# Design review: a minibinder for an allene oxide cyclase barrel-like protein

The target is a bacterial allene oxide cyclase barrel-like domain-containing protein.

Target sequence: MANETLQTPAQGQICRSMAGLGNYNYAADGRSGVAALAGNLRGGVHFRQIGEFRDLGDGRLEGEFEHMFVTEDGSTLRTRDKSWGVAVPGTDYIVGGAAYTVVEGTGEFQDFKGTFRSWGTFAPKEGKAILRYEGQICRPD

Starting binder sequence: NFEFFSSDGAEKLSAEDQKTVIMYYMELLMSYDEEEQKEILKQAKERFSDNPDISYVFNVLAEGMGL

Co-folded model of the target and the binder:
């Protein structure tokens, strides 16, 4: 406590770490897909794009997605996400990520709120991505 | 929708440079120490200091990682 300068949970809250990797596979249109997750969200997810990407004018694009996570015990976590991406010039790869805002949770995620993030690389010609996710979400005690 | 991320006008990186970019990404992906991540990003930006577009990508990645 006296020497604590790192993240600690807010008093009166129960927090869960969001940490792990996701192996993403997109449908042919690049607007939806599934992922297998390792780590705290071990299980699967279905995601879909909402609306269109917007050009930010500096080489970045911004988009919106919805994710429905289903962990191995059947708990669910639904998020609404702000995503970003930028092409890696001279390659076929994209670097990107998202901020995931909790909309609703069930089971072990009931009453949890907050935002966590991801970052990673996308191989659009293969319809694949590898993302790292990290952060925490919390609920009242 | 991936075509919005196209770099069709960009000069293709050599095979060696592509491998180096991927190496830095993998080092970042496997690091859980913030100071180590900052050092990796610094090395990547120095390695590609003669390619402002690649250096910019690492700056964007650092922002997305919260660094």
């Amino acid at each position: 406590m006296a020497n604590e300068t790192l993240q600690t949970p807010a008093q009166g809250q129960i927090c869960r770490s969001m940490a792990g990797l996701g192996n993403y596979n997109y449908a042919a249109d690049g607007r939806s897909g599934v992922a297998a997750l390792a780590g705290n969200l071990r299980g699967g997810v279905h995601f879909r794009q909402i609306g269109e990407f917007r050009d930010l004018g500096d080489g970045r694009l911004e988009g919106e997605f919805e994710h429905m996570f289903v962990t191995e015990d059947g708990s669910t976590l639904r998020t609404r996400d702000k995503s970003w991406g930028v092409a890696v010039p001279g390659t076929d790869y994209i670097v990107g990520g998202a901020a995931y805002t909790v909309v609703e949770g069930t089971g072990e995620f009931q009453d949890f709120k907050g935002t966590f993030r991801s970052w990673g690389t996308f191989a659009p010609k293969e319809g694949k991505a590898i993302l790292r996710y990290e952060g925490q979400i919390c609920r009242p005690d | 929708n991936f075509e919005f991320f196209s770099s069709d006008g960009a000069e293709k990186l050599s095979a060696e440079d592509q491998k180096t970019v991927i190496m830095y990404y993998m080092e970042l992906l496997m690091s859980y120490d913030e100071e180590e991540q900052k050092e990796i990003l610094k090395q990547a930006k120095e390695r590609f200091s003669d390619n402002p577009d690649i250096s910019y990508v690492f700056n964007v990645l650092a922002e997305g990682m919260g660094l």

The structures and effects described here are predicted, not measured, and real binding may differ.

1. F4M with A10Y is predicted to leave the design a weaker binder than the starting baseline. Both positions lie in the binder's N-terminal loop, where F4 rests against target L61 and A10 against target P89. The mutant cannot be placed reliably, so its new contacts are unknown. Tyrosine may be too bulky beside the proline, but either substitution could be responsible.

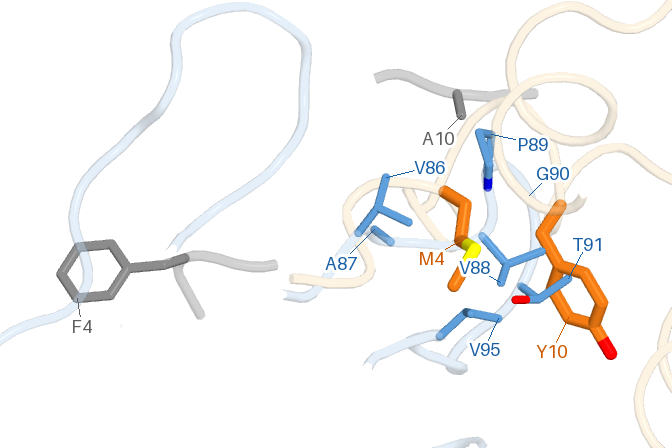
F4M and A10Y overlaid on the baseline pose, with old side chains gray, new ones orange and target residues, including V88, P89 and G90, blue. In every panel, a dashed line is a polar contact in that particular model; a bond that most other predictions lack is treated as absent in the text.

2. Given E11D and Q37M, the mutant is expected to fall short of the baseline in binding. Binder E11, in the loop, only grazes target G90, as Q37 in helix 2 does target R132. Such marginal contacts do not explain the loss, and no dependable bound structure emerges.

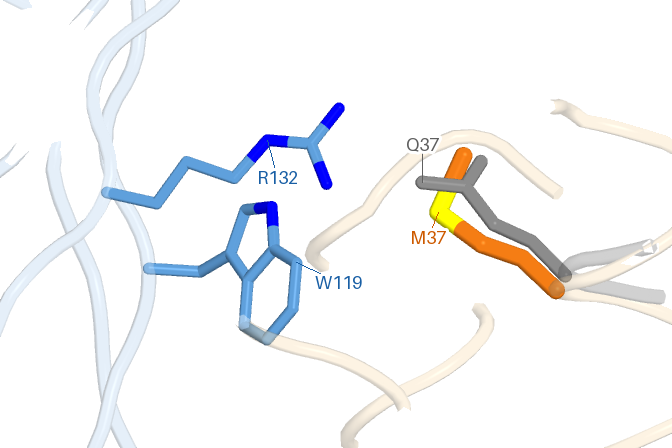
Q37M with target W119 and R132.

3. What D53V and V57L produce is weaker predicted binding. In binder helix 3, D53 meets target P89, while V57 sits against target V86, V88 and V95. The mutant's placement is uncertain. Leucine keeps the hydrophobic character but reaches farther, so it may crowd these valines, although D53V could also contribute.

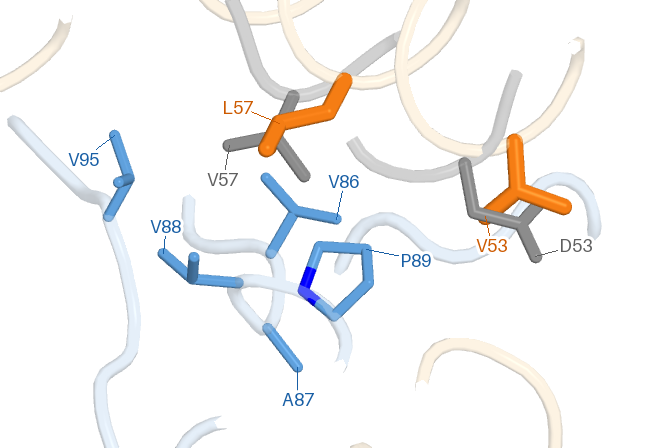
V57L and D53V with target V86, V88, P89 and V95.

4. Q37W with G66W leaves the design a weaker binder in the prediction. Binder Q37 brushes target R132, and G66, in the C-terminal tail, brushes target R117. Two large rings may be hard to accommodate at these edges, but without a credible pose the cause stays open.

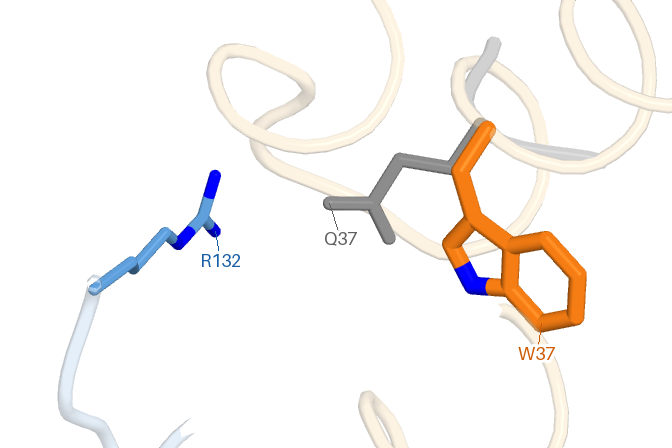
Q37W overlaid on the baseline pose, with target R132.

5. With I54T and G64V, the mutant is expected to bind less well than the baseline. In binder helix 3, I54 lies against target P89, and G64 lightly touches target W84 and R117. The new contacts are unresolved. Threonine may weaken the nonpolar contact with proline, and valine adds bulk where there was no side chain.

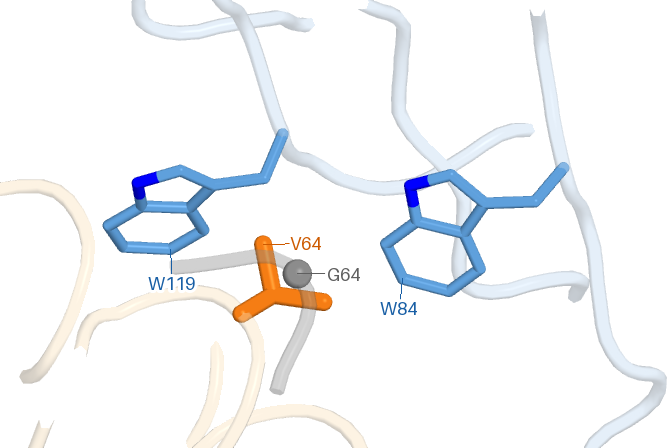
G64V with target W84 and W119.

6. L29V and L61N together produce weaker computed binding, with no trustworthy pose. Binder L29 in helix 1 and L61 in helix 3 both lean on target W119. L29 also makes a backbone hydrogen bond to target R132, and L61 reaches target V95. Shortening one leucine and making the other polar probably erodes the hydrophobic cover over the tryptophan.

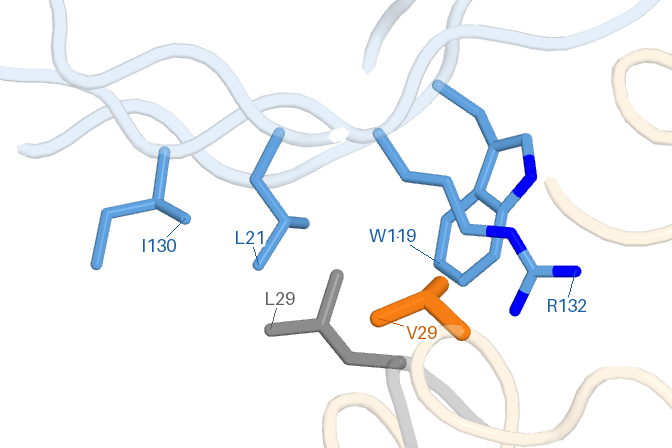
L29V overlaid on the baseline pose, with target L21, W119, I130 and R132.

7. F5E with L28I is predicted to make the binder weaker. Binder F5 reaches from the loop into a patch formed by target F53, L61, G85 and I94, while L28 in helix 1 contacts target W119. Where the mutant sits is unclear. A carboxylate in that nonpolar patch would probably be costly, though its effect cannot be separated from L28I.

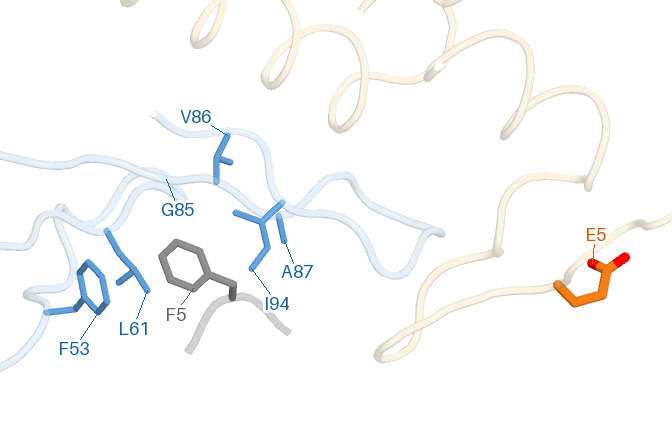
F5E overlaid on the baseline pose, with target F53, L61, G85 and I94.

8. Given I22L and V60I, the mutant is expected to surpass the baseline in binding, and both substitutions are carried forward. Binder position 22, in helix 1, only skims target Y93 before and after. I60 in helix 3 keeps valine's partners, target R60, W84 and V86. Its extra carbon may fill that space better, but the partners are unchanged and neither substitution is tested alone.

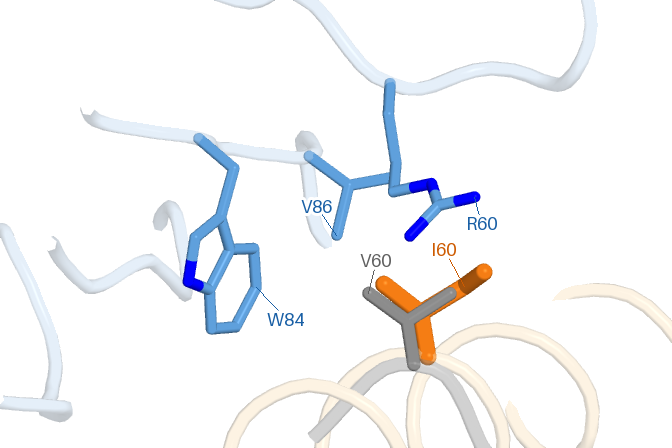
V60I with target R60, W84 and V86.

9. What S6I and G64R produce is weaker modelled binding than the new baseline's. Binder S6, in the loop, has only a glancing contact with target A87, as G64 does with target W84 and R117. The mutant has no reliable pose. Both valine and arginine at position 64 accompany losses, which may mean space is limited there, though each comes with a second substitution.

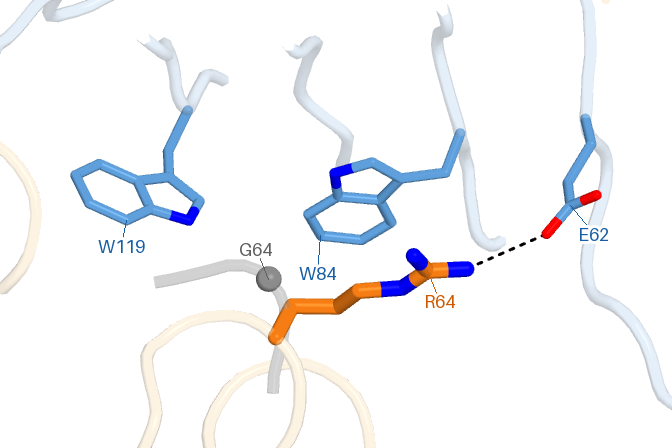
G64R with target E62, W84 and W119.

10. E11I with V57M leaves a far weaker binder, as predicted, and no convincing complex. Binder E11 hardly reaches target G90, whereas V57 sits against target V86 and V88 in this baseline. As with leucine earlier, a longer side chain at 57 may push helix 3 off the target's surface. Both mutants lacking E11 also lose ground, however, so that position may matter too.

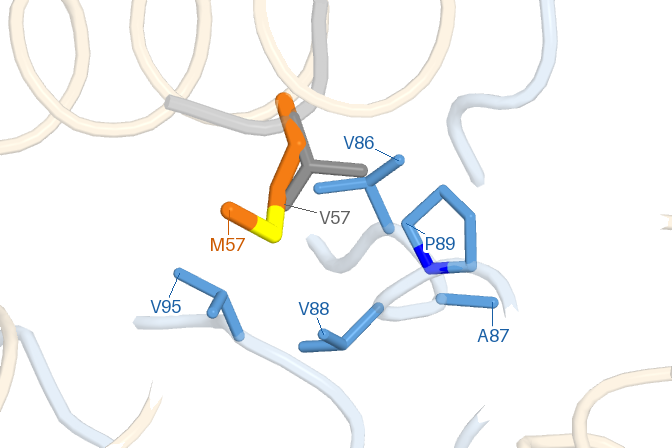
V57M with target V86, V88 and V95.

11. With F5M and I54V, the mutant is expected to trail the baseline in binding. Binder F5 gives up the ring that lies against target F53, L61, G85 and I94, and I54 loses a carbon beside target P89. The resulting contacts are uncertain. Both replacements are nonpolar, which suggests that shape and size matter at one or both sites.

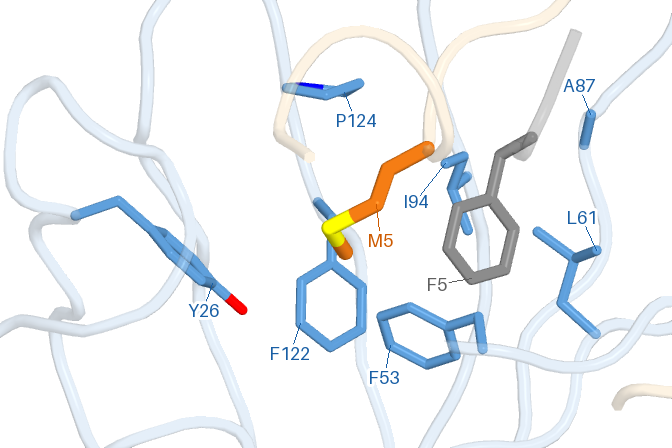
F5M with target residues including F53, L61 and I94.

12. F4K and V21F produce tighter predicted binding, and this mutant becomes the baseline. Binder position 4 exchanges packing against target F53 and L61 for a hydrogen bond to the backbone of F53. In helix 1, F21 settles against target V88, which valine scarcely reached. Binder N1 also gains contact with target F53, and binder Y25 shifts from target V88 and V95 to W119 and G120. The new bond, the larger ring or both may account for the gain.

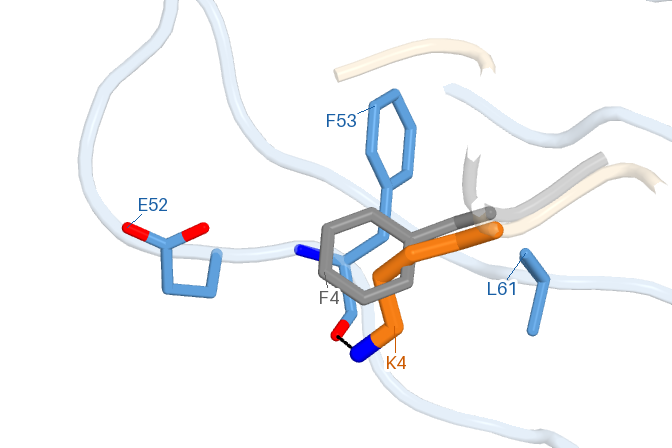
F4K with target E52, F53 and L61.

13. Y25I with D53A is predicted to leave the binder stronger again, and both join the baseline. In binder helix 1, Y25 contacts target W119, G120 and T121 and hydrogen bonds to the backbones of T121 and I130, while I25 keeps only the packing against T121. Binder A53 still meets target P89. Elsewhere, binder F2 gains target F122, N1 loses target F53, and L29 loses target L21 and I130. These contacts do not readily explain the gain, though alanine may suit both the helix and the nonpolar proline better than aspartate does.

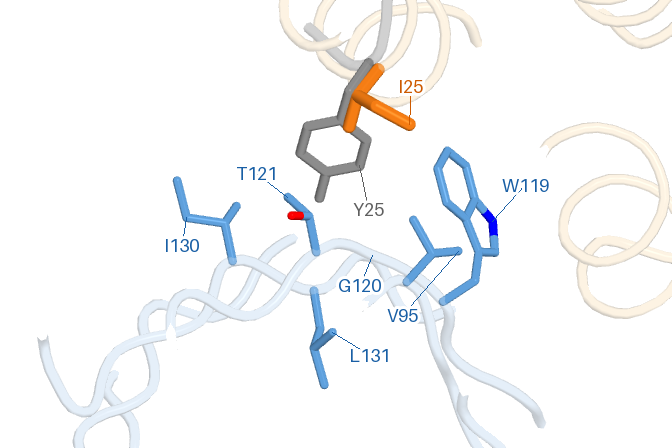
Y25I with target W119, G120, T121 and I130.

14. Given S7G and Q18H, the mutant is expected to fall below the baseline in binding. Binder position 7 trades packing against target P89 for a backbone-to-backbone hydrogen bond with target G90. H18, in helix 1, keeps target T91 and adds Y93. The N-terminus also rearranges: binder N1 loses its hydrogen bonds to target G30 and Q49, F2 exchanges target Y26 for F53 and L61, and F5 gains target D55. Glycine may loosen the loop enough to outweigh the added contacts.

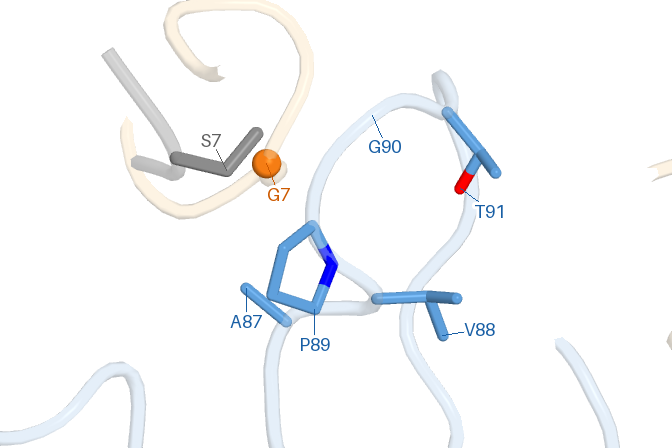
S7G with target P89, G90 and T91.

15. What F2R and L29M produce is essentially unaltered predicted binding, so the baseline stays. Binder F2 nestles among target Y26, G30, I94, F122 and P124, whereas R2 finds no lasting partner, and the hydrogen bonds from binder N1 and K4 disappear. Binder M29 retains target W119 and the backbone bond to R132, and adds target G120, I130 and L131. Gains there may offset the losses at the N-terminus.

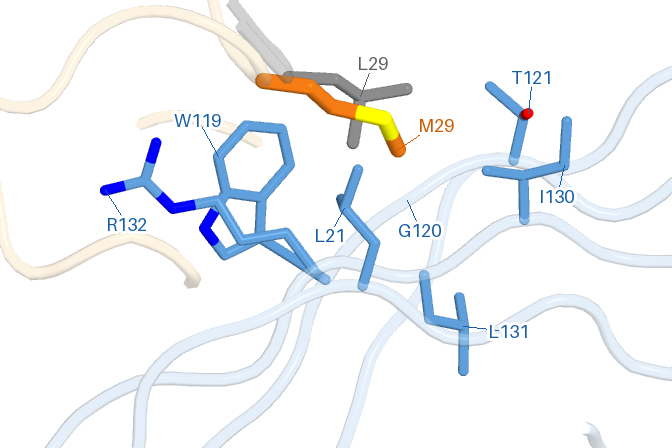
L29M with target W119, G120, I130, L131 and R132.

16. K12P with L29M leaves an about equally good binder in the prediction, and neither is kept. Binder position 12, in the loop, remains at the fringe of target G90. M29 makes the same wider contacts and also reaches target L21. Meanwhile, binder F2 gains target F53 and L61, F5 exchanges target G85 and V86 for D55, and K4 loses its bond to target F53. Methionine's reach may add little, or the loop's shift may cancel it.

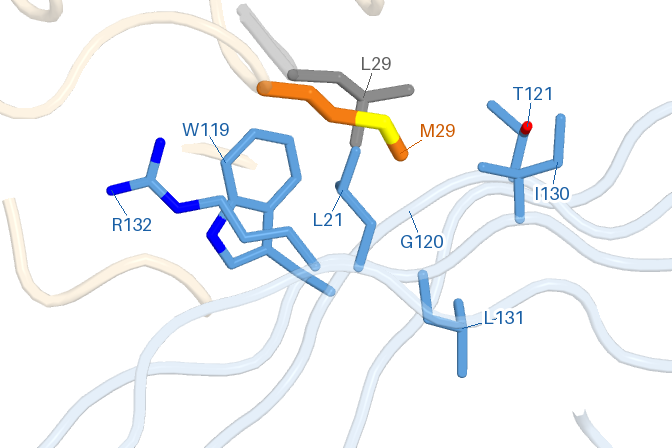
L29M with target L21, W119, I130 and L131.

17. With F5Y and L29M, the mutant is expected to roughly match the baseline in binding and does not replace it. Binder Y5 keeps target F53 and L61 and adds D55, but loses G85, V86 and I94, perhaps because its hydroxyl prefers a more polar setting. M29 repeats the contacts of the previous mutant. Binder F2 gains target F53, while hydrogen bonds from binder N1, K4 and Y56 to target Q49, F53 and D58, respectively, are lost. Again, broader packing at position 29 comes with no net gain.

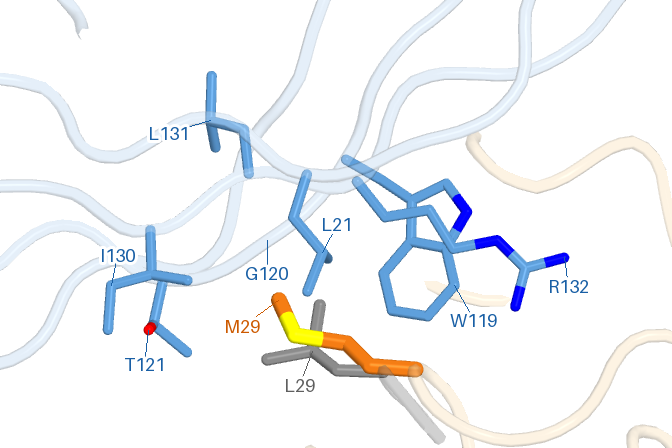
L29M with target L21, W119, G120, I130 and R132.

The best design is mutant 13, which carries F4K, V21F, I22L, Y25I, D53A and V60I and is predicted to bind far better than the starting design.

Final binder sequence: NFEKFSSDGAEKLSAEDQKTFLMYIMELLMSYDEEEQKEILKQAKERFSDNPAISYVFNILAEGMGL

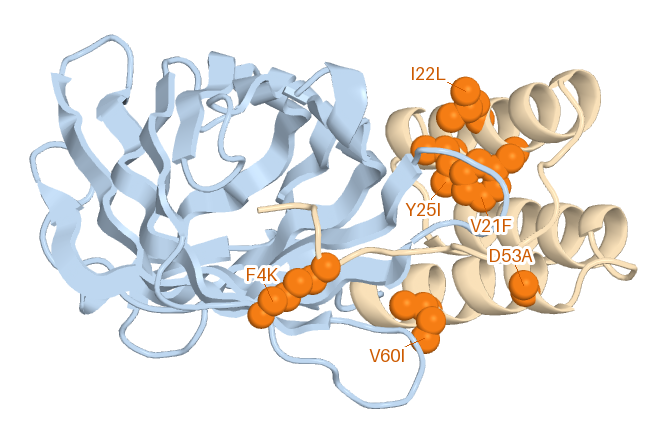
The final complex, with the target pale blue, the binder pale orange and side chains that differ from the start as orange spheres.

The predictions favor a binder that covers the target's nonpolar strands and the loop around P89 with closely fitted side chains. In the binder's N-terminal loop, this means an aromatic ring at position 5 against target F53 and L61. Binder F2 also packs widely, though its loss is tolerated alongside L29M, and position 4 accepts lysine. In helix 1, the favored combination puts F21 on target V88, I25 on target T121, and L28 and L29 on target W119, with backbone hydrogen bonds to target R132. Helix 3 does best with A53 and I54 on target P89, a compact V57 among the target's valines, I60 against target W84, and L61 and M65 on target W119. Binder E63 adds a salt bridge to target R60.

The predictions disfavor mutants that remove the ring at binder position 5, lengthen V57, shrink I54, add bulk at G64, or put shorter or polar side chains against target W119 at positions 29 and 61. Every substitution comes in a pair, so these preferences for single positions remain inferences.